# Designing a nanobody against ribonuclease VapC

The surface this nanobody covers lies mostly toward the C-terminal end of ribonuclease VapC from an Actinomycetes bacterium. It combines a hydrophobic patch built largely from helices, a loop bearing an arginine and an aspartate, and a glycine-proline loop whose backbone is open to hydrogen bonding.

Target sequence: MIIYCDSSVLLKRVLDEAGAAEFRSQFQGFIDGGTALATSALGELEVSRVCRRHFGDEGLEDARAALEDIAIMAVSDAILRNAADIPHRHLRSADAIHVASAFTLRADLVLTEDRQMRTACEELGLPVG

Starting nanobody sequence: QVQLQESGGGLVQPGGSLRLSCAASGLTFSDYRMSWYRQAPGKERELVATTSSSGRITQYADSVKGRFTISRDNAKNTVSLQMNSLKPEDTAVYYCNLGGYPDGKISFYWGQGTQVTVSS

The two are predicted to dock like this:
């Protein structure tokens, strides 16, 4: 099983938010079950930028922790072209890159806490959790 | 050339059942996630059920959970939707949709639709 994670769910591994402990337990269940977990270089960037904003220079350690056990795929020119061509009127550019990456990876599931990303996945027929 | 053909629609009374089928040619089914959408008159098309390319994950619209079952058969290049306990609100044209990444391009294919009418 292959799961694509955007930055919103990866950040729940390191940010002290409501429901974080329950989410971390569920996430560990995927790891223990031998699930292939992935994000893109965009997801890595987004995690790193948020961690630096929240934690300052120490944020690199938190970003590393958020990305632990996560495969990171490149954002190739092909992914960018495919993202541009996704037939969805209201898809923001970052979300389009995440969706294109999930399709390229043949992900079984997209994990996200972002409402717009969740709606886009439903409208494009991608399973979303 | 990719072609999708839905079948199995028709008129049924409330509480009845139908089984929709979608057959595809010109592609390798295992490369695609498979979905059923529906569109009622005057409404937006909505996702009804979806299954991942591997078949490991399925999801349903809240309005059909427990009543509808999506299944895929990659050997026969078909996806099916078993619809039980049908309600008038299920009246729509149902569309098969495939989305995937078979050869370096993300591609989406739509069937022509099959009418489902649930009426007394």
């Amino acid at each position: 099983m292959i799961i694509y994670c955007d930055s919103s769910v990866l950040l729940k591994r390191v940010l002290d938010e409501a429901g974080a402990a329950e989410f971390r337990s569920q996430f560990q269940g995927f790891i223990d079950g031998g699930t292939a977990l992935a994000t893109s270089a965009l997801g890595e960037l987004e995690v790193s930028r948020v961690c630096r904003r929240h934690f300052g220079d120490e944020g690199l350690e938190d970003a590393r922790a958020a990305l632990e056990d996560i495969a990171i795929m490149a954002v190739s020119d092909a992914i960018l072209r495919n993202a541009a061509d996704i037939p969805h009127r209201h898809l923001r550019s970052a979300d389009a890159i995440h969706v294109a990456s999930a399709f390229t990876l043949r992900a079984d599931l997209v994990l996200t806490e972002d409402r717009q990303m969740r709606t886009a996945c439903e409208e494009l027929g991608l399973p979303v959790g | 050339q990719v072609q999708l053909q839905e079948s199995g629609g028709g008129l049924v009374q409330p509480g009845g059942s139908l089984r929709l089928s979608c057959a595809a040619s010109g592609l390798t089914f295992s490369d695609y996630r498979m979905s059923w959408y529906r569109q009622a008159p005057g409404k937006e098309r909505e996702l009804v059920a979806t299954t991942s390319s591997s078949g490991r994950i399925t999801q349903y619209a809240d309005s059909v959970k427990g009543r509808f079952t999506i299944s895929r058969d990659n050997a026969k290049n078909t996806v099916s939707l078993q619809m039980n306990s049908l309600k008038p609100e299920d009246t729509a044209v149902y569309y098969c949709n495939l989305g995937g990444y078979p050869d370096g391009k993300i591609s989406f294919y739509w069937g022509q639709g099959t009418q489902v009418t649930v009426s007394s």

Every structure and binding effect described here is computed by a model rather than measured.

In the starting complex, CDR1 reaches target Arg106 and the backbone around target Gly125, which the nanobody's framework also meets. CDR2 covers target Asp108 and Pro127, while CDR3 lies across the patch around target Phe103. Each candidate is made from the parent sequence, meaning the best design so far, and compared with it. All substitutions are in the nanobody.

(1) The first candidate, p.Thr50Leu, replaces a CDR2 threonine that rests against target Gly125 and Pro127 and hydrogen-bonds to the Gly125 backbone. Predicted affinity falls sharply. Leucine touches both residues but has no hydroxyl for the hydrogen bond, and the bond from nanobody Ser52 to target Asp108 also disappears. The site probably needs something small and polar.

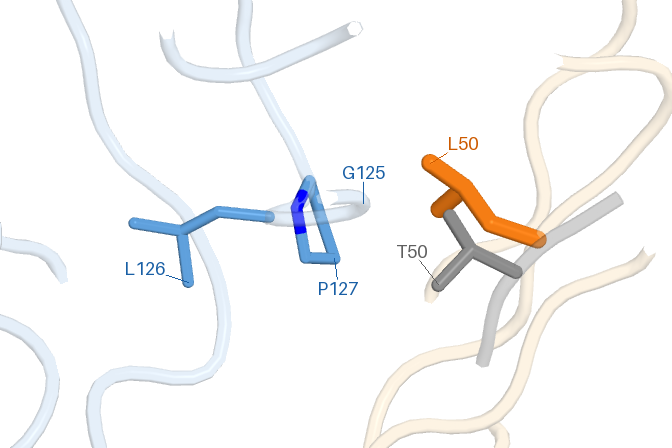
Close-up of p.Thr50Leu, with the old side chain in gray, the new one in orange, and target Gly125, Leu126 and Pro127 in blue. These views use one predicted model apiece and draw its polar contacts as dashes; the description keeps to bonds found in a majority of the models.

(2) In p.Ser52Thr, a methyl group is added to the CDR2 serine that contacts and hydrogen-bonds to target Asp108. The result is a large predicted loss. Threonine touches target Asp108 and Pro127 without forming the hydrogen bond, perhaps because its branch turns the hydroxyl away from the carboxylate.

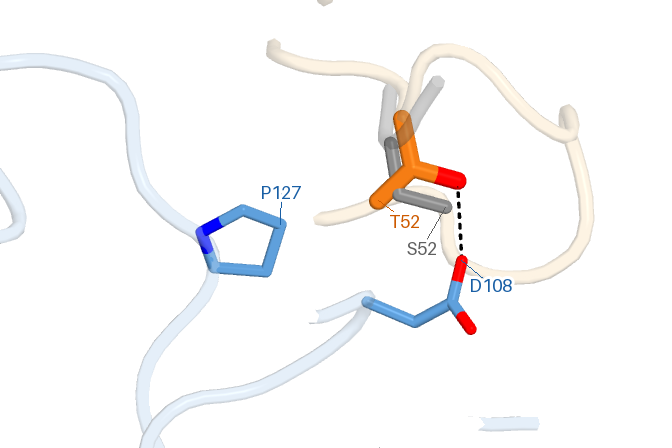
The p.Ser52Thr substitution beside target Asp108 and Pro127.

(3) Two CDR3 positions change in p.Gly99Val + p.Phe108Tyr. The glycine only grazes target Phe103, whereas the phenylalanine nestles against target Pro87, Phe103 and Leu124. This candidate underperforms badly in silico, and the model cannot place it reliably on the target. A hydroxyl may be unwelcome in the hydrophobic patch, or valine may distort the loop, but the two effects cannot be separated.

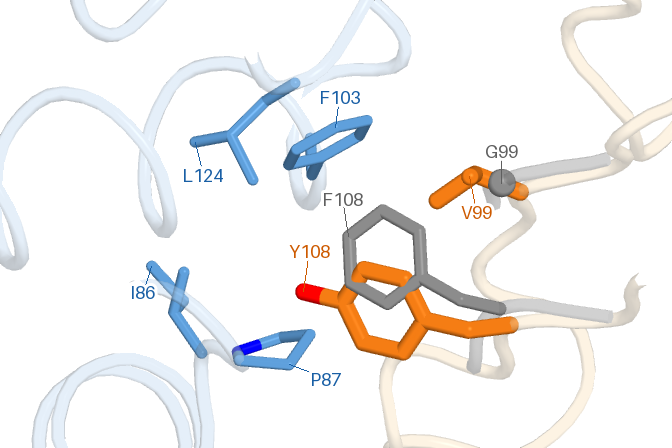
The p.Gly99Val + p.Phe108Tyr pair with target Ile86, Pro87, Phe103 and Leu124.

(4) The pair p.Arg56Ala + p.Lys105Ser removes two positive charges: a CDR2 arginine lying against target Met1 and Asp108, and a CDR3 lysine that brushes target Asn82. Predicted binding is improved, and this candidate becomes the parent sequence. Alanine and serine only lightly touch the same partners, so no new contact explains the gain. Trimming long, flexible, charged side chains may lower the cost of forming the interface, though either substitution could be responsible.

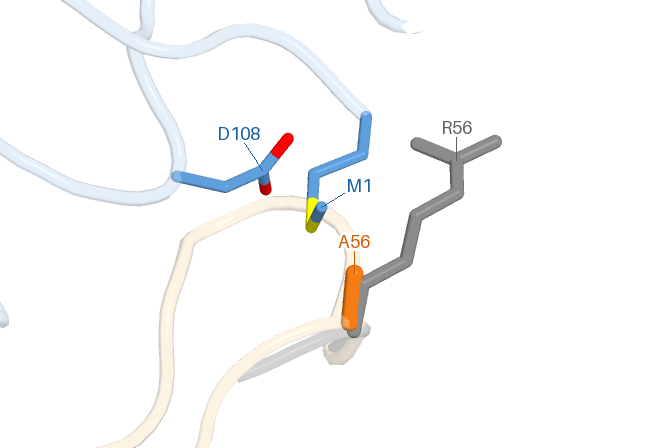
The p.Arg56Ala substitution beside target Met1 and Asp108.

(5) Next, p.Ile106Thr alters a CDR3 isoleucine that sits against target Asn82, Ala100 and Phe103, with its backbone hydrogen-bonded to Asn82. By the model, this candidate is much less likely to bind. No dependable bound arrangement emerges, and a likely reason is that the smaller, more polar threonine covers the hydrophobic patch poorly.

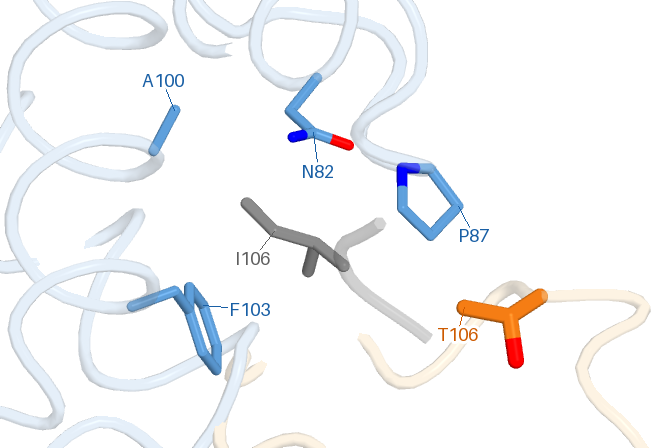
The p.Ile106Thr substitution laid onto the parent's pose, with target Asn82, Pro87, Ala100 and Phe103.

(6) With p.Ser54His + p.Phe108Glu, the changes fall on a CDR2 serine that hydrogen-bonds to target Asp108 and on the CDR3 ring that meets target Pro87, Phe103 and Leu124. Predicted affinity drops steeply, and the nanobody's position becomes uncertain. Burying a carboxylate among nonpolar residues is probably costly, although histidine may also fail to replace the serine's hydrogen bond.

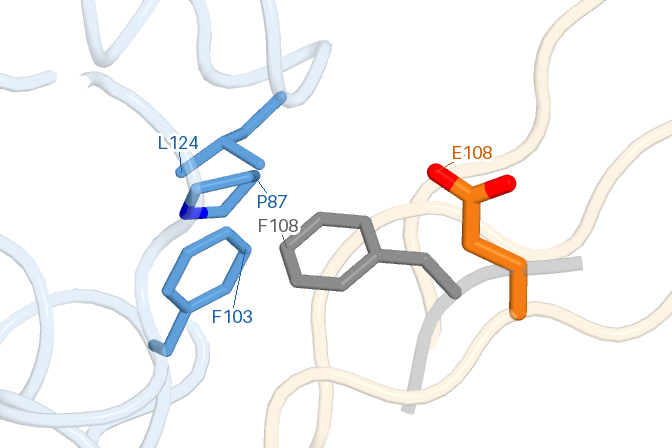
The p.Phe108Glu substitution among target Pro87, Phe103 and Leu124.

(7) The substitution p.Gly104Ala adds a methyl group to a CDR3 glycine whose backbone hydrogen-bonds to target Asn82. Predicted binding is greatly reduced, with no trustworthy complex to inspect. Glycine can adopt backbone angles that other residues find difficult, so the loop may need it here, or there may simply be no room for a side chain.

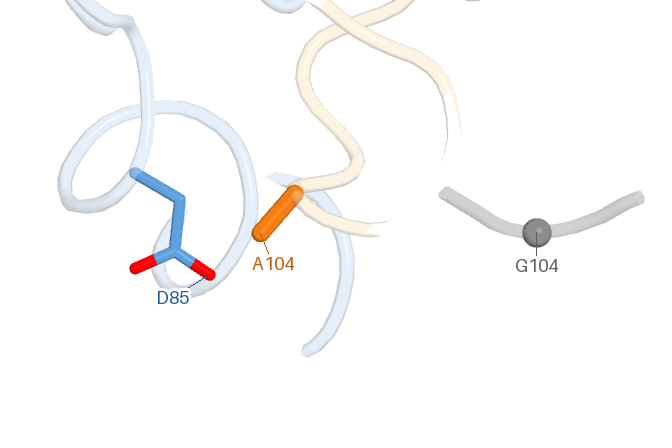
The p.Gly104Ala substitution laid onto the parent's pose, near target Asp85.

(8) Two CDR3 aromatics are replaced in p.Tyr101Asn + p.Phe108Leu. In the starting complex, the tyrosine lies against target Phe103 and Thr104 and bonds through its backbone to target Arg106, while the phenylalanine covers target Pro87, Phe103 and Leu124. A heavy predicted loss follows, and the model settles on no clear binding mode. The smaller side chains plausibly leave too much surface uncovered, though neither is tested alone.

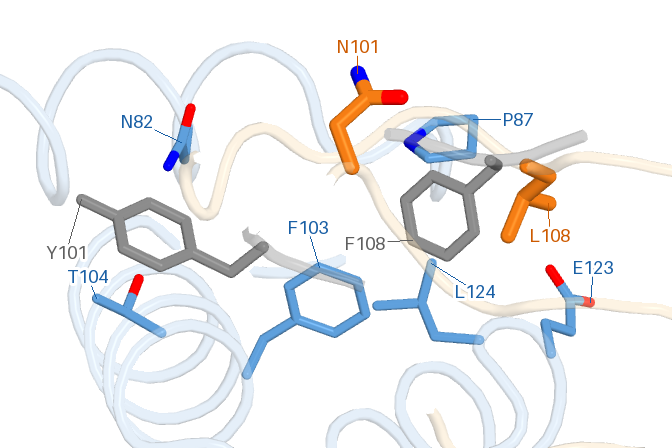
The p.Tyr101Asn + p.Phe108Leu pair with target Asn82, Pro87, Phe103, Thr104, Glu123 and Leu124.

(9) The candidate p.Gln59Met + p.Gly100Trp spans two loops. The CDR2 glutamine contacts target Pro127 and Val128 and hydrogen-bonds to the Val128 backbone, and the CDR3 glycine skims target Phe103. The pair falls far short of the parent sequence in silico and cannot be positioned with confidence. Methionine lacks glutamine's hydrogen-bonding amide and tryptophan may crowd CDR3, so either could be at fault.

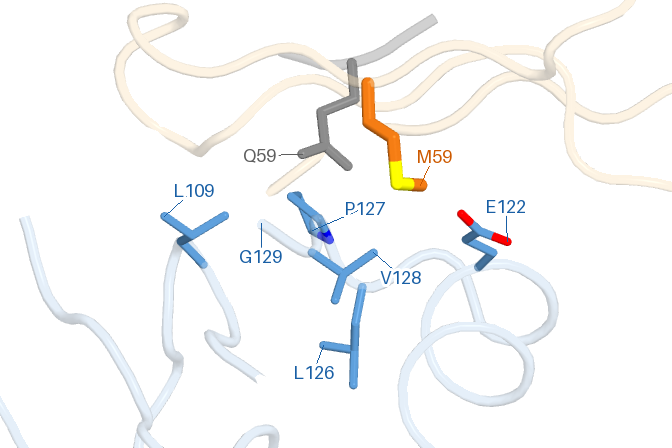
The p.Gln59Met substitution with target Leu109, Glu122 and Leu126 through Gly129.

(10) Two rings are introduced by p.Ile57Phe + p.Gly99Tyr. The CDR2 isoleucine fits against target Met1, Asp108, Leu109 and Pro127, and the CDR3 glycine just reaches target Phe103. Predicted affinity is far lower. Phenylalanine keeps only target Leu109 and Pro127, while the new tyrosine and nanobody Arg33 settle against target Phe103. Nanobody Ile106 loses target Ala100 and Phe103, and nanobody Tyr101 trades its bond to target Arg106 for contacts with target Asn82 and Ala100. The added bulk seems to displace existing interactions, with each substitution's share unknown.

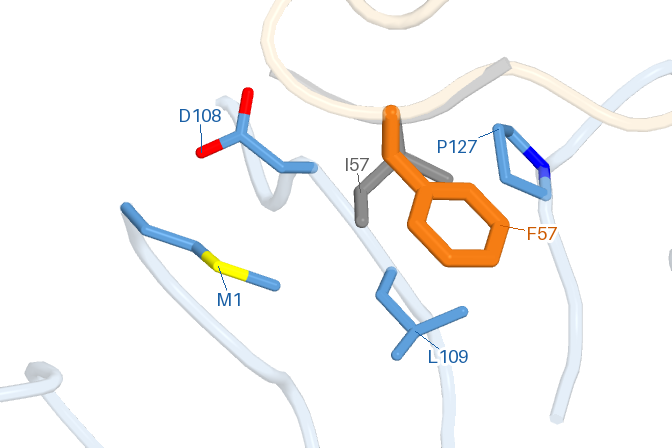
The p.Ile57Phe substitution among target Met1, Asp108, Leu109 and Pro127.

(11) In p.Pro102Gly, glycine replaces a CDR3 proline that has only a glancing contact with target Arg106. This candidate outperforms the parent sequence in silico and takes its place, carrying Ala56 and Ser105 forward. The glycine has no lasting contact with the target, so contacts do not explain the gain. Removing proline's backbone constraint may let neighboring residues settle more comfortably.

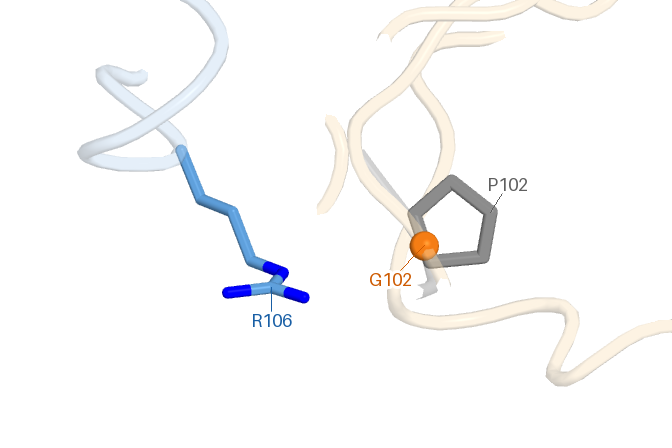
The p.Pro102Gly substitution near target Arg106.

(12) On the new parent sequence, p.Thr50Leu again replaces the threonine that touches target Gly125 and Pro127 and bonds to the Gly125 backbone. The predicted loss is once more large. Leucine keeps the packing without the hydrogen bond, and this time nanobody framework residue Leu47 loses touch with target Gly125. The missing bond at position 50 is common to both attempts, making it the likeliest cause.

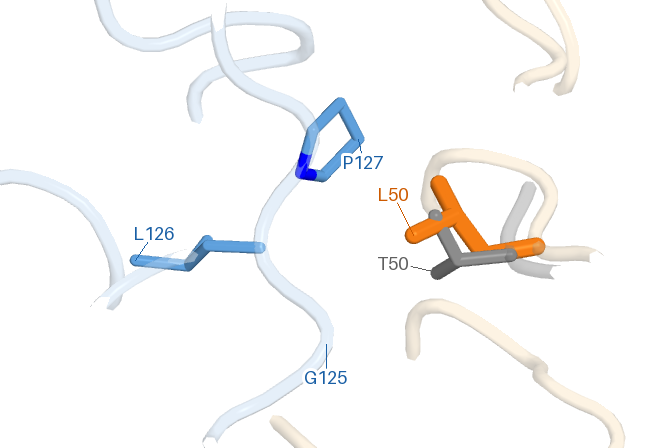
The p.Thr50Leu substitution beside target Gly125, Leu126 and Pro127.

(13) The substitution p.Gly100Lys puts a long, charged side chain where a CDR3 glycine lightly touches target Phe103. The model rates binding as far less likely. Lysine finds no stable partner on the target, although nanobody Tyr101 gains contact with target Phe103. Together with the earlier tryptophan candidate, this suggests that the loop depends on glycine's small size or flexibility here.

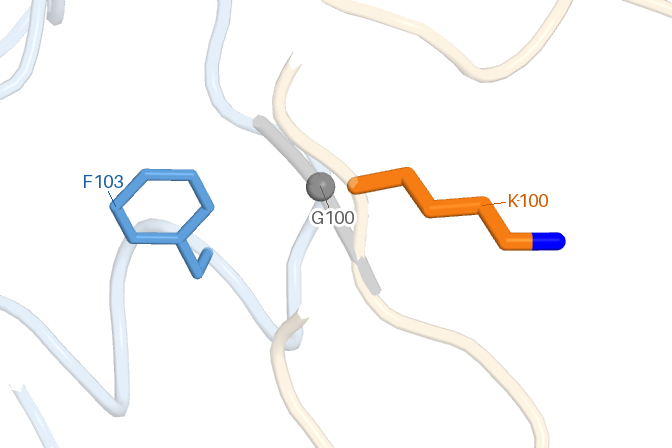
The p.Gly100Lys substitution near target Phe103.

(14) One aromatic ring replaces another in p.Tyr101His. In this parent sequence, the CDR3 tyrosine leans on target Thr104 and hydrogen-bonds through its backbone to target Arg106. Predicted binding is strongly reduced, leaving the bound geometry unresolved. Histidine offers the same backbone, so the larger tyrosine side chain probably matters for packing or loop shape.

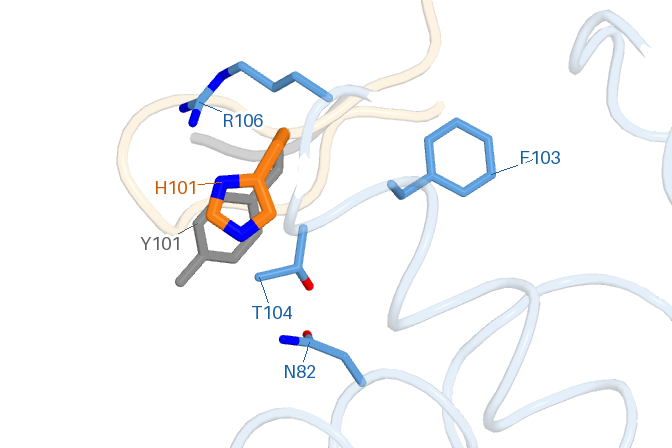
The p.Tyr101His substitution laid onto the parent's pose, with target Asn82, Phe103, Thr104 and Arg106.

(15) The pair p.Gly99His + p.Tyr101Leu changes the CDR3 glycine bordering target Phe103 and the tyrosine that meets target Thr104 and Arg106. It underperforms by a wide margin in silico. Leucine retains target Thr104 but loses the backbone bond to Arg106. Histidine contacts target Phe103 and Gly125 and takes over the hydrogen bonds to the target's Leu124 and Gly125 backbone from nanobody Arg33, which shifts to target Ala107 and Leu126. The new bonds thus appear merely to replace old ones, and either substitution could drive the loss.

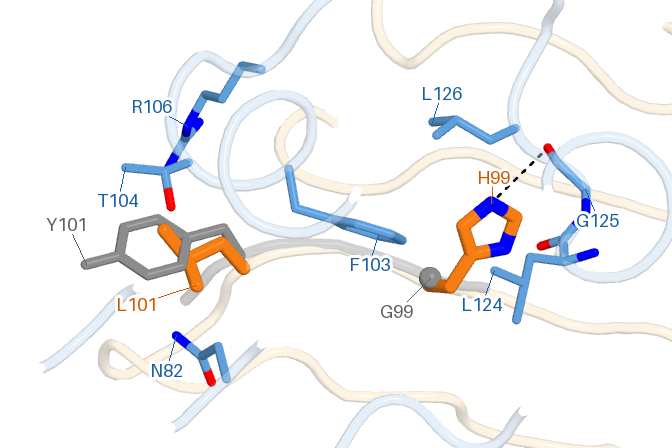
The p.Gly99His + p.Tyr101Leu pair with target Asn82, Phe103, Thr104, Arg106 and Leu124 through Leu126.

(16) The substitution p.Asp31Glu lengthens a CDR1 aspartate that touches target Arg106 and forms a salt bridge with it. Predicted binding is essentially unchanged, and the parent sequence is kept. Glutamate preserves both interactions, presumably because the flexible arginine accommodates the extra length.

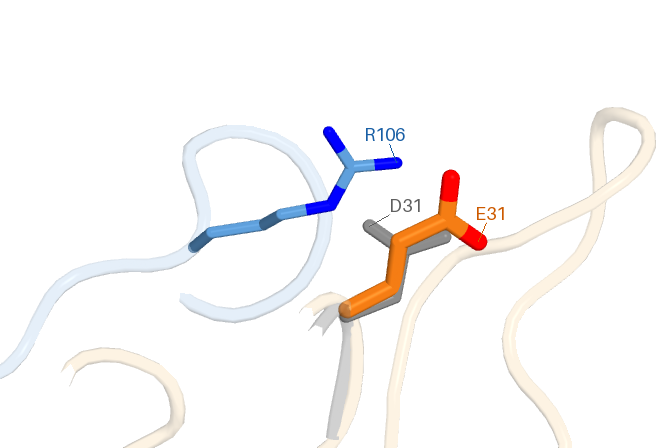
The p.Asp31Glu substitution beside target Arg106.

The best design overall is candidate 11, which carries p.Arg56Ala + p.Pro102Gly + p.Lys105Ser. It far outperforms the starting nanobody in silico, and its interface is modelled with confidence.

Final nanobody sequence: QVQLQESGGGLVQPGGSLRLSCAASGLTFSDYRMSWYRQAPGKERELVATTSSSGAITQYADSVKGRFTISRDNAKNTVSLQMNSLKPEDTAVYYCNLGGYGDGSISFYWGQGTQVTVSS

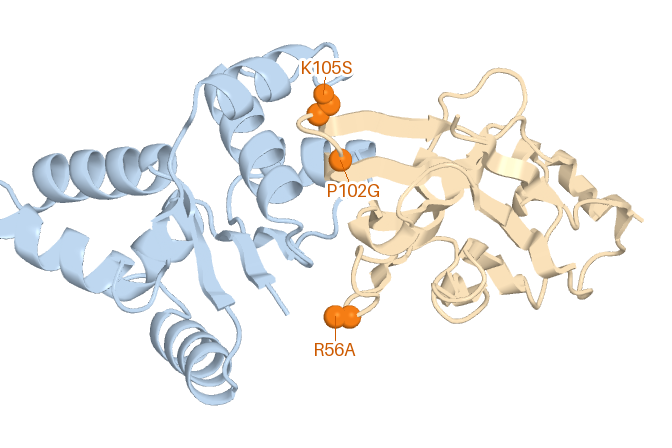
The whole final complex, with the target in pale blue, the nanobody in pale orange, and side chains that differ from the start as orange spheres.

On the target's hydrophobic patch of Pro87, Ala100, Phe103 and Leu124, the predictions favor substantial nonpolar side chains, supplied by nanobody Ile106 and Phe108, with Tyr101 alongside. Single substitutions support Ile106 and Tyr101, whereas the case for Phe108 rests on its contacts and on paired changes. CDR3 also fares best with glycine at positions 100, 102 and 104, and possibly 99.

Around that patch, the predictions favor closely fitted polar groups: nanobody Thr50 for the backbone of target Gly125, Ser52 for target Asp108, and either acidic residue at position 31 for target Arg106. Nanobody Arg33, Tyr37, Ser54 and Gln59 add hydrogen bonds, and Ile57 adds nonpolar contact around target Pro127, though none of these is tested alone. Short side chains are favored as a pair at nanobody positions 56 and 105. By the model, the things to avoid are polarity or charge in the hydrophobic patch, bulk in place of the CDR3 glycines, and trading a hydrogen bond for a larger side chain.